# Mutating a nanobody against wall-associated receptor kinase-like 15

The target is wall-associated receptor kinase-like 15 from Quercus suber.

Target sequence: MIPYPLSTGPSCGDPNYFSFNCNTTSGQVSFIAPSGTYRVASIDPDTRSFLIQVNDRGNPRLNHSLPFNLTSPRNFSTEVTDEVEIVWKPPREPICNTSANCNDWSHSTCKSARDGKRRCLCTFSYRWDGAMLKCRKG

Starting nanobody, numbered sequentially along the chain: QVQLVESGGALVQPGGSLRLSCAASGFTSPIIVPRWYRQAPGKEREWVAGMWVMIGEASYEDSVKGRFTISRDDARNTVYLQMNSLKPEDTAVYYCNVVSNDEYWGQGTQVTVSS

Modelled complex:
């Protein structure tokens, strides 16, 4: 559907990234910002970015306490340029309720984290790499 | 079945105050983002204020920041817009907008600021 940490609900992704809605009938993903709701044209997990369609509305207003930033506003001279790119900050370790929730996250176990949530924290000798979404040795 | 009903719009003199209400009913999913928009005659509808329920953070359009306050009463399932220090340029139809499982709009309430 959409990649971790992005979230369409309280029970998926990371709660701090809960800014998306998915139409259950069409499968269309929308980004929810203070200034409006925007269709998501594409998501690129490798660059932690997504494109939204602004269609003459100008740049969206973002909530500064959420982990999303505009990279560079596009020139709106054509329909192809009516898209704006947003990047997200690398996430913390994935949320979990049970050890099974951490099975896809090698070298991690479900423990209480400093933010008061249970997360798949990396085991000894491993550190979380939020850009790669992995516990990496080092 | 989902309904948003705005109220509180009135004629008021410059410098005055109004409180708009948006009563929400028929929702089966949690409200994520209540918002207010406005549309002046001959202009495009513009965003005024929004609130992120899960983090309790409000955001405002620059021209209303410091004068308008969005809030929510969970018990009454109602969203408010407190408008202070009103100016003639605040004259518009004000619309309630809510995102939950989908995006919903109210019918609007007229605010007129005029001497």
């Amino acid at each position: 559907m959409i990649p971790y940490p992005l979230s369409t609900g309280p029970s998926c992704g990371d709660p701090n990234y809960f800014s998306f809605n998915c139409n259950t009938t069409s499968g269309q993903v929308s980004f929810i910002a203070p200034s409006g709701t925007y269709r998501v044209a594409s998501i690129d997990p490798d660059t932690r970015s997504f494109l939204i369609q602004v269609n003459d509305r100008g740049n969206p207003r973002l909530n500064h306490s959420l982990p999303f930033n505009l990279t560079s506003p596009r020139n709106f001279s054509t329909e192809v340029t009516d898209e704006v790119e947003i990047v997200w900050k690398p996430p913390r370790e994935p949320i979990c309720n049970t050890s099974a929730n951490c099975n896809d996250w090698s070298h991690s176990t479900c423990k209480s984290a400093r933010d008061g949530k249970r997360r798949c924290l990396c085991t000894f000798s491993y550190r979380w790499d939020g850009a790669m979404l992995k516990c990496r040795k080092g | 079945q989902v309904q948003l009903v705005e109220s509180g719009g009135a004629l008021v003199q410059p410098g005055g105050s109004l409180r708009l209400s948006c009563a929400a009913s028929g929702f089966t999913s949690p409200i994520i983002v209540p918002r207010w928009y406005r549309q002046a005659p001959g202009k495009e509808r513009e965003w005024v204020a929004g609130m992120w329920v899960m983090i309790g953070e409000a955001s405002y359009e620059d021209s209303v920041k410091g004068r308008f306050t969005i809030s929510r009463d969970d018990a009454r399932n109602t969203v408010y817009l407190q408008m202070n220090s009103l100016k003639p340029e605040d004259t518009a139809v004000y619309y309630c907008n809510v995102v939950s499982n989908d995006e919903y709009w109210g019918q609007g309430t007229q605010v007129t600021v005029s001497s």

Structures and outcomes alike are computed rather than measured, with changes in binding reflecting how a structure prediction model rates each variant's interface.

## The CDRs and the target's I32 to T37 stretch

We begin with W52->L + E103->S. The binder's W52, in CDR2, lies against target S19, I32, A33, P34, N63 and L66, while E103 in CDR3 only grazes target T37. The modelled interface deteriorates sharply, and no reliable pose emerges. Leucine may be too small to replace so broad a ring, though the serine could also contribute.

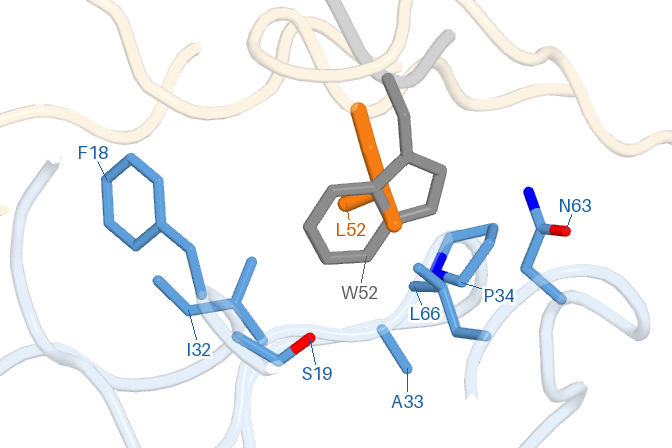
W52->L beside target I32, P34 and L66, with the old side chain gray, the new one orange and target residues blue. Each close-up shows one of several predicted models, with close polar atoms joined by dashes; the text follows the consensus of the predictions, so the two can differ.

Again from the starting design, we have R35->Q + N101->R. R35 in CDR1 hydrogen-bonds to the backbone of target A33, P34 and G36, and to T37. N101 in CDR3 bonds through its backbone to target N21. The pair is computed to be highly unfavorable, leaving the pose uncertain. Glutamine is shorter than arginine and has fewer hydrogen-bond donors, so it plausibly cannot sustain that network.

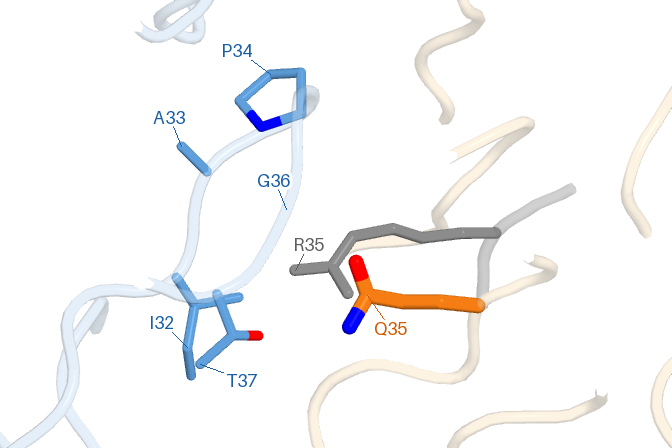
R35->Q near target A33, P34, G36 and T37.

Next comes V33->I + W52->Y. V33 in CDR1 rests on target I32, and W52 covers the patch around target P34 and L66. The modelled interface improves, making this the best design so far. I33 keeps its contact, while Y52 retains much of the packing and hydrogen-bonds to the backbone of target I32. The binder's P30 and I32 also pick up target P10 and I32, respectively. An aromatic ring with a hydroxyl seems to suit this partly polar patch, although the two mutations share the credit.

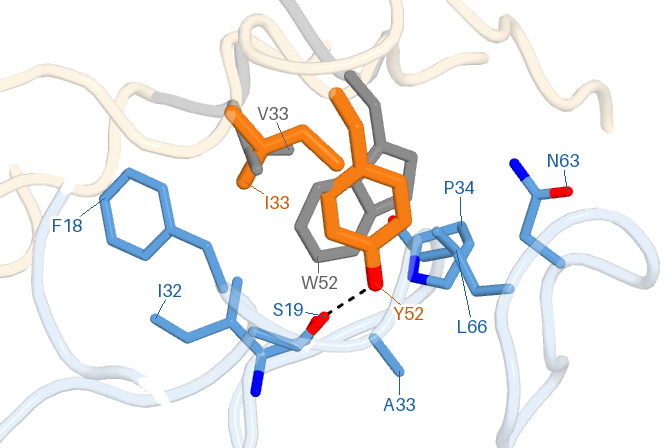
W52->Y and V33->I around target I32, A33, P34 and L66.

## Facing the target's prolines and F18

With I33 and Y52 carried forward, we try P30->T + S59->A. P30 in CDR1 sits against target P10, and S59 in CDR2 against target P34. This candidate is computed to be very unfavorable and has no dependable pose. Losing proline's rigidity or serine's hydroxyl could matter, but there are no contacts to tell us which.

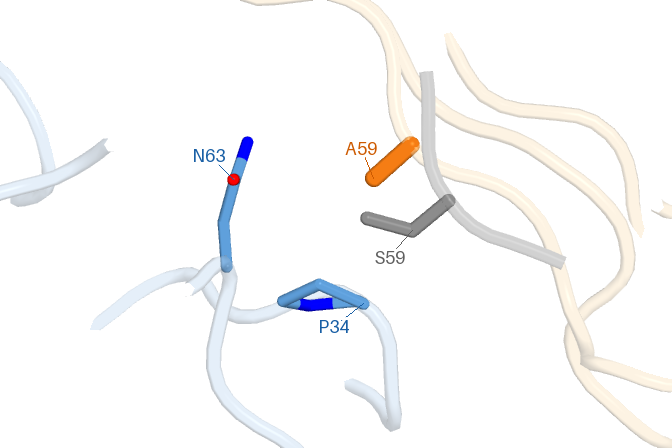
S59->A next to target P34 and N63.

Now consider M54->K + N101->D. M54 in CDR2 leans on target P15 and F18, and N101 has its backbone bond to target N21. The modelled interface deteriorates greatly. K54 keeps P15 but loses F18, D101 hardly reaches N21, and Y52 gives up its backbone bond and its contact with target P34. A charged lysine is probably a poor partner for this nonpolar surface, though the aspartate may share the blame.

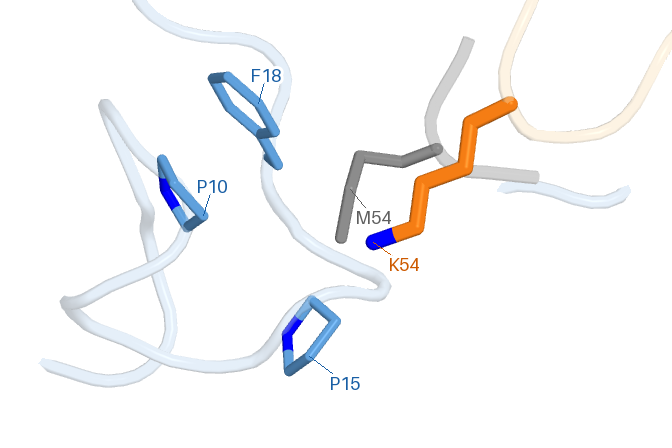
M54->K with target P10, P15 and F18.

I55->L + S59->Y alters two CDR2 residues, which touch target L66 and P34, respectively. The result is computed to be strongly unfavorable, and the model cannot place the binder with confidence. Tyrosine may crowd a spot that serine fits, or leucine's different branching may matter.

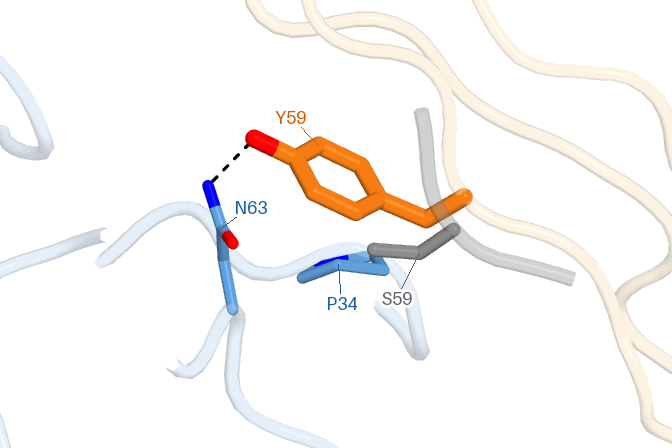
S59->Y alongside target P34 and N63.

P30->F + M54->F puts aromatic rings where the binder meets target P10, through P30, and target P15 and F18, through M54. The modelled interface deteriorates. F54 keeps methionine's partners, while F30 trades P10 for F18. The binder's I33 gains target P34, but E57 stops packing against target S65. Both rings now press on F18, and they may compete for room.

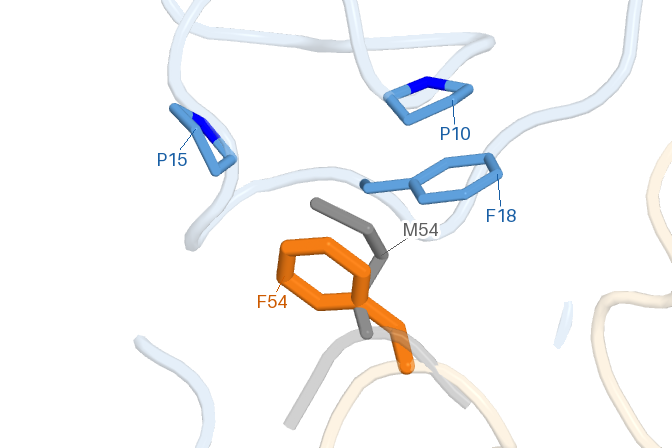
M54->F facing target P10, P15 and F18.

## Position 52 and the CDR1 loop

In Y52->F + V99->Y, the first mutation removes the hydroxyl from the ring that bonds to target I32. The second enlarges a CDR3 valine lying against that same residue. Together they are computed to be unfavorable. Y99 hydrogen-bonds to target N21 and packs against N21, I32 and T37, yet F52 holds only L66, and the binder's S100 loses its backbone bond to N21. The missing hydroxyl or the added bulk may have displaced the ring at 52.

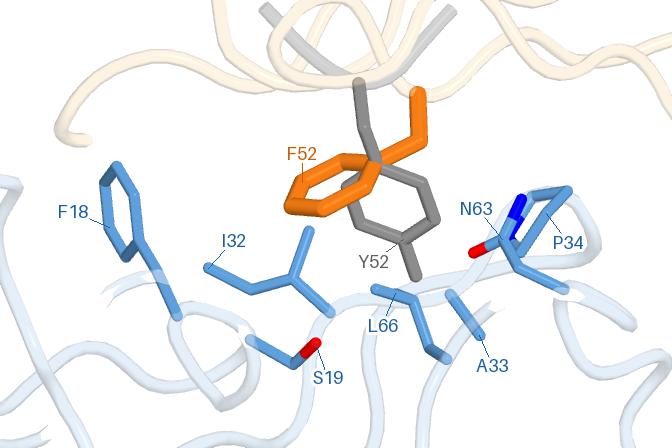
Y52->F among target I32, A33, P34 and L66.

Y52->I + I55->V shrinks both that tyrosine and the isoleucine resting on target L66. Here the modelled interface deteriorates steeply. I52 still meets target P34, N63 and L66, but it loses A33 and the bond to I32, and V55 merely brushes N63 and L66. The shorter side chains apparently leave this surface underfilled.

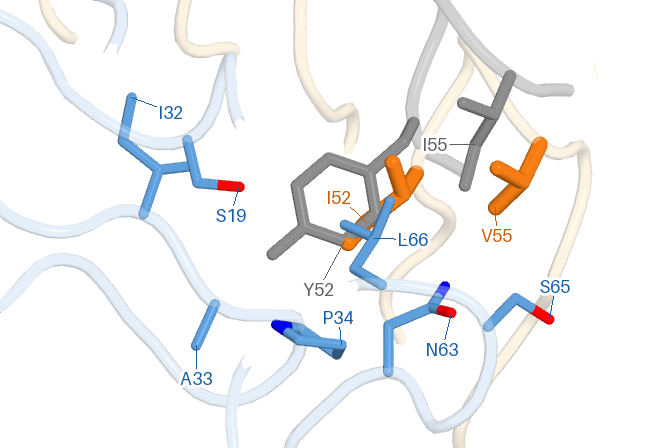
Y52->I and I55->V near target P34, N63 and L66.

P30->D is a single mutation, replacing the proline that lies against target P10. It is computed to be very unfavorable. D30 scarcely touches P10, so in this setting the aspartate seems to give up a nonpolar contact without finding another.

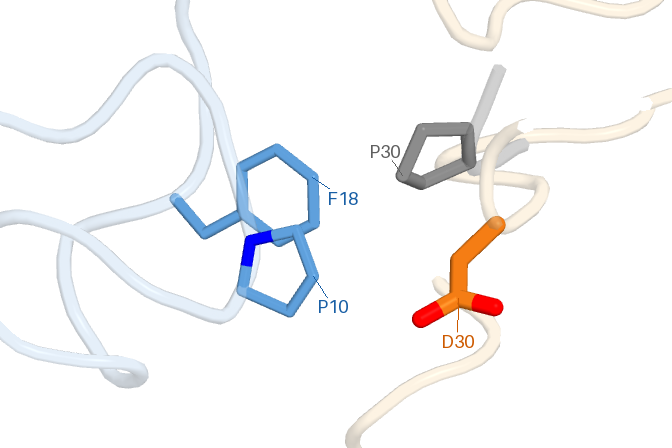
P30->D opposite target P10 and F18.

We turn to R35->I + S59->H. R35 bonds along the target's backbone, and S59 sits against target P34. The modelled interface deteriorates severely, with no trustworthy pose. Isoleucine's side chain cannot hydrogen-bond at all, which is one likely cause, and histidine's bulk is another.

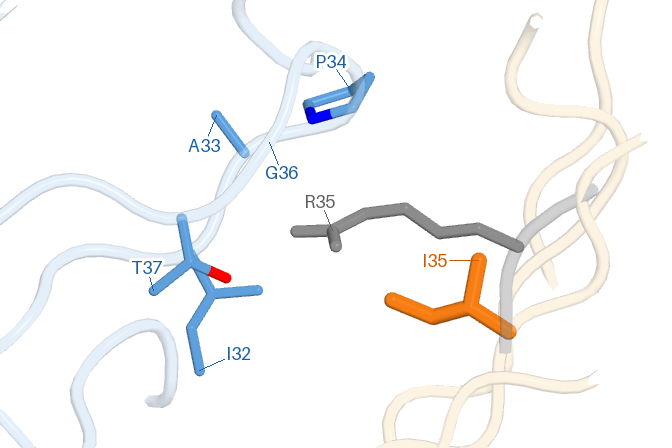
R35->I by target A33, P34, G36 and T37.

I32->Y + R35->Q stays within CDR1. The binder's I32 nestles against target F18 and I32, while R35 supplies its hydrogen bonds nearby. This combination is computed to be highly unfavorable, and the binder's placement is unresolved. Glutamine at 35 has now appeared with two different partners and similar results, which casts suspicion on it without clearing the tyrosine.

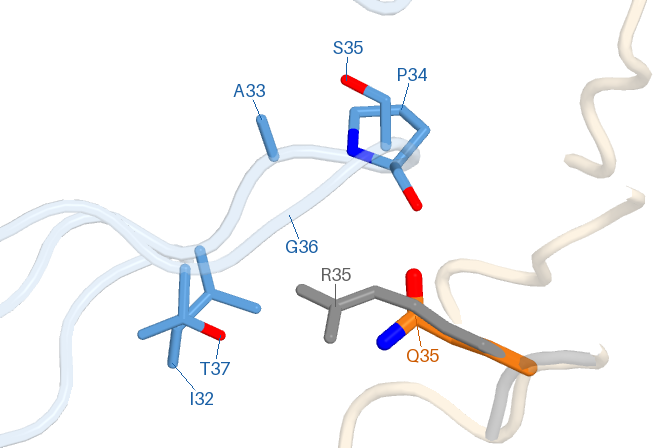
R35->Q near target A33 through T37, with the variant overlaid on the earlier design's pose.

## The target's N63 and S65, and its P10 edge

E57->S shortens a CDR2 glutamate that packs against and hydrogen-bonds to target S65. The modelled interface improves, and this becomes the best design so far. S57 bonds to target N63 instead. Since the mutation stands alone, it earns the credit. A small, neutral hydroxyl probably fits this polar loop more easily than a long, charged side chain.

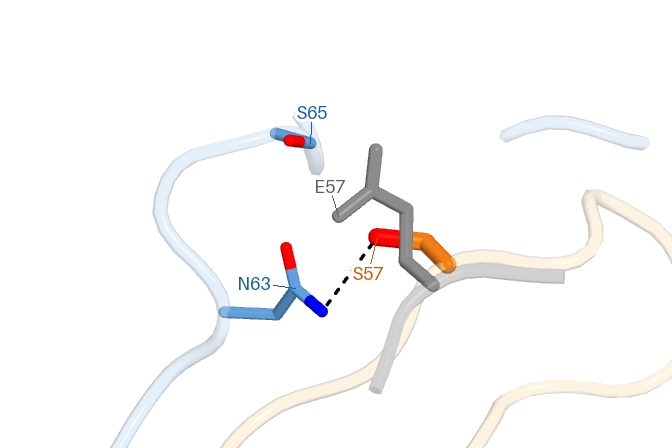
E57->S with target N63 and S65.

Building on that, P30->D + S57->N replaces the proline against target P10 and the serine bonded to target N63. The pair is computed to be strongly unfavorable. D30 makes only glancing contact with P10, N57 bonds to target S65, and Y52 stops packing against target I32. The aspartate fared similarly alone, so we cannot judge the asparagine.

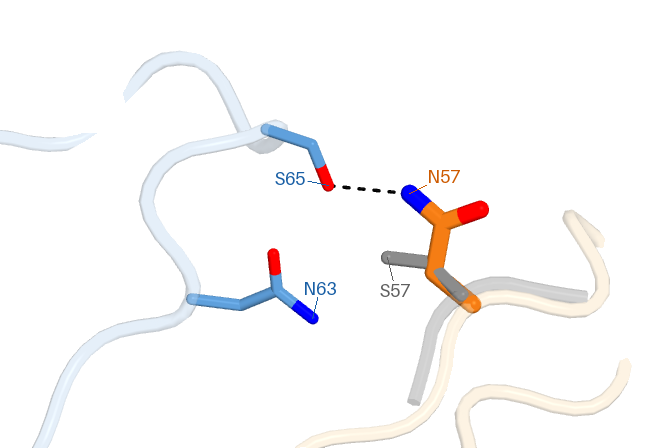
S57->N beside target N63 and S65.

P30->D + P34->V removes both CDR1 prolines. The binder's P30 touches target P10, whereas its P34 has no lasting contact with the target. The modelled interface improves, so both mutations join the best design so far. D30 now lies against target P10 and F18, and Y52 gains target S19, while V34 still has no steady partner. Valine may let the loop settle in a way that accommodates aspartate. That remains an inference, because V34 is never tested alone, and neither earlier D30 candidate had S57.

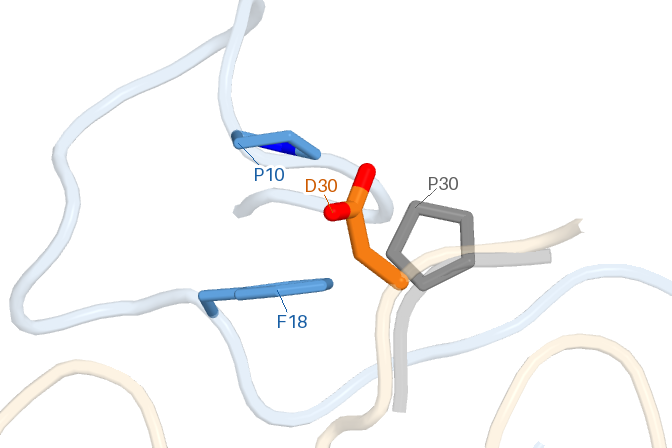
P30->D near target P10 and F18.

## Across CDR1 and CDR2

From this design, D30->N + R35->N changes the aspartate against target P10 and F18, and the arginine bonded along target A33 to T37. The modelled interface deteriorates greatly. N30 keeps only P10, N35 bonds only to the backbone of target P34, and the binder's E103 loses a hydrogen bond to target T37. CDR2 gains contacts with target P15 and N63, but these do not seem to compensate. Asparagine looks too short to do arginine's job.

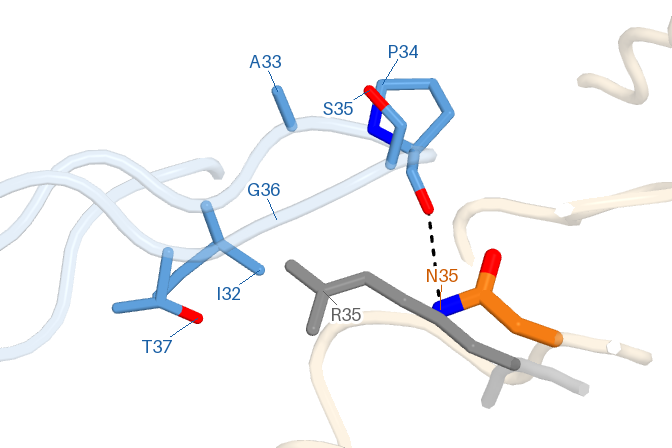
R35->N along target A33, P34, G36 and T37.

Y52->A + I55->K trims the tyrosine that spans target S19, I32, P34 and L66. It also adds charge where I55 lightly touches target P15, N16 and L66. The outcome is computed to be very unfavorable, and the binder moves to a different pose. There, A52 skims target T71, E85 and V87, while K55 meets T47 and forms a salt bridge with E85. Losing the ring probably undermines the original site, and the new salt bridge does not make up for it.

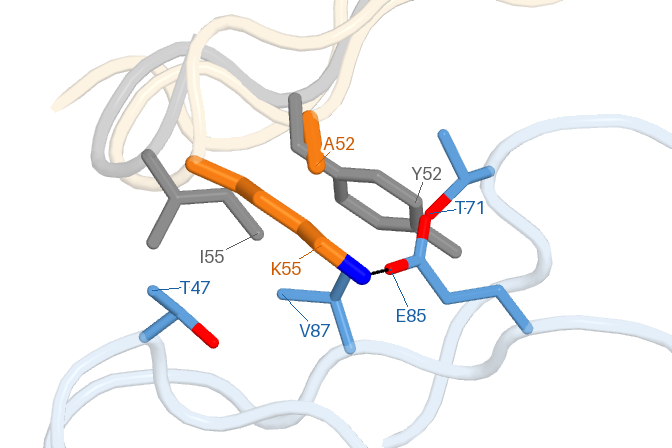
Y52->A and I55->K near target T47, T71, E85 and V87, with the earlier binder overlaid on the variant's pose.

A58->L enlarges a CDR2 alanine that has only faint contact with target N63. The modelled interface is essentially unchanged, and we keep the alanine. L58 bonds to N63 and the binder's Y60 to target R61, both through backbone. The leucine side chain itself appears to add little.

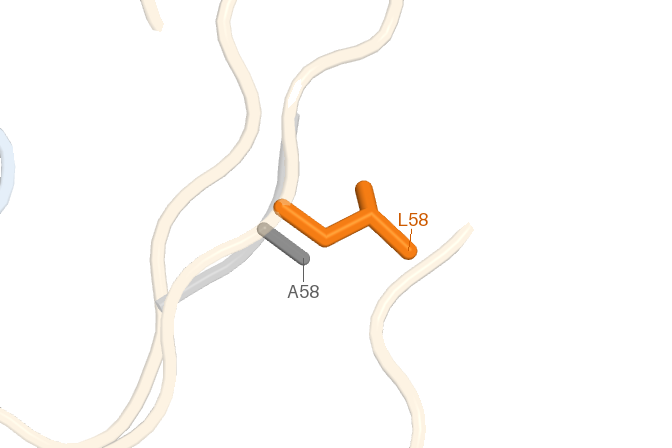
A58->L, with no target residue near enough to be drawn.

## The whole complex

The best design overall carries P30->D + V33->I + P34->V + W52->Y + E57->S. Its interface is confidently predicted and is computed to be far more favorable than the starting one.

Final sequence: QVQLVESGGALVQPGGSLRLSCAASGFTSDIIIVRWYRQAPGKEREWVAGMYVMIGSASYEDSVKGRFTISRDDARNTVYLQMNSLKPEDTAVYYCNVVSNDEYWGQGTQVTVSS

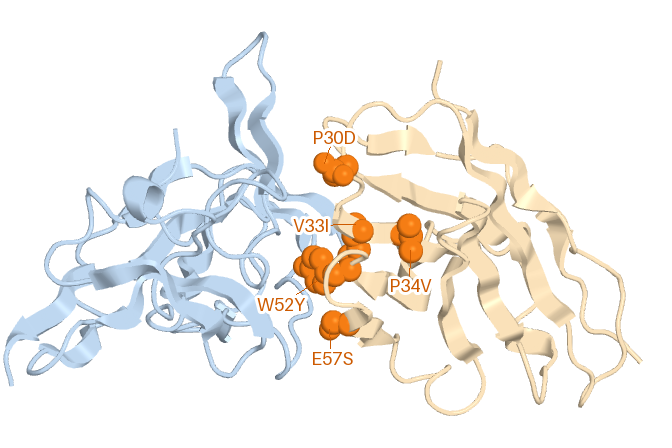
The final complex, with the target pale blue, the binder pale orange and side chains that differ from the start as orange spheres.

## What this target wants

The predictions favor a binder that grips the target's I32 to T37 stretch, largely through its backbone. Arginine at binder position 35 provides the reach and the hydrogen-bond donors. At 52, tyrosine combines broad packing with a bond to the backbone of target I32. Framework Y37 and W47 bond to the backbone of target S35 and P34, and binder D62 forms a salt bridge with target R61, although these three positions are never varied.

Around that core, the predictions favor nonpolar side chains at binder positions 32, 33, 54 and 99, facing target P10, P15, F18, I32 and P34. Small polar residues suit 57 and 59, whose serines bond to target S65 and N63, respectively, in the final model. Aspartate at 30 is favored only in the company of V34 and S57.

The predictions argue against shortening R35, removing the ring at 52, putting lysine at 54 or 55, and replacing S59. These cautions all come from paired mutations, so individual blame is uncertain. A new contact also seems to be worth little when it comes at the cost of those made by R35 and Y52.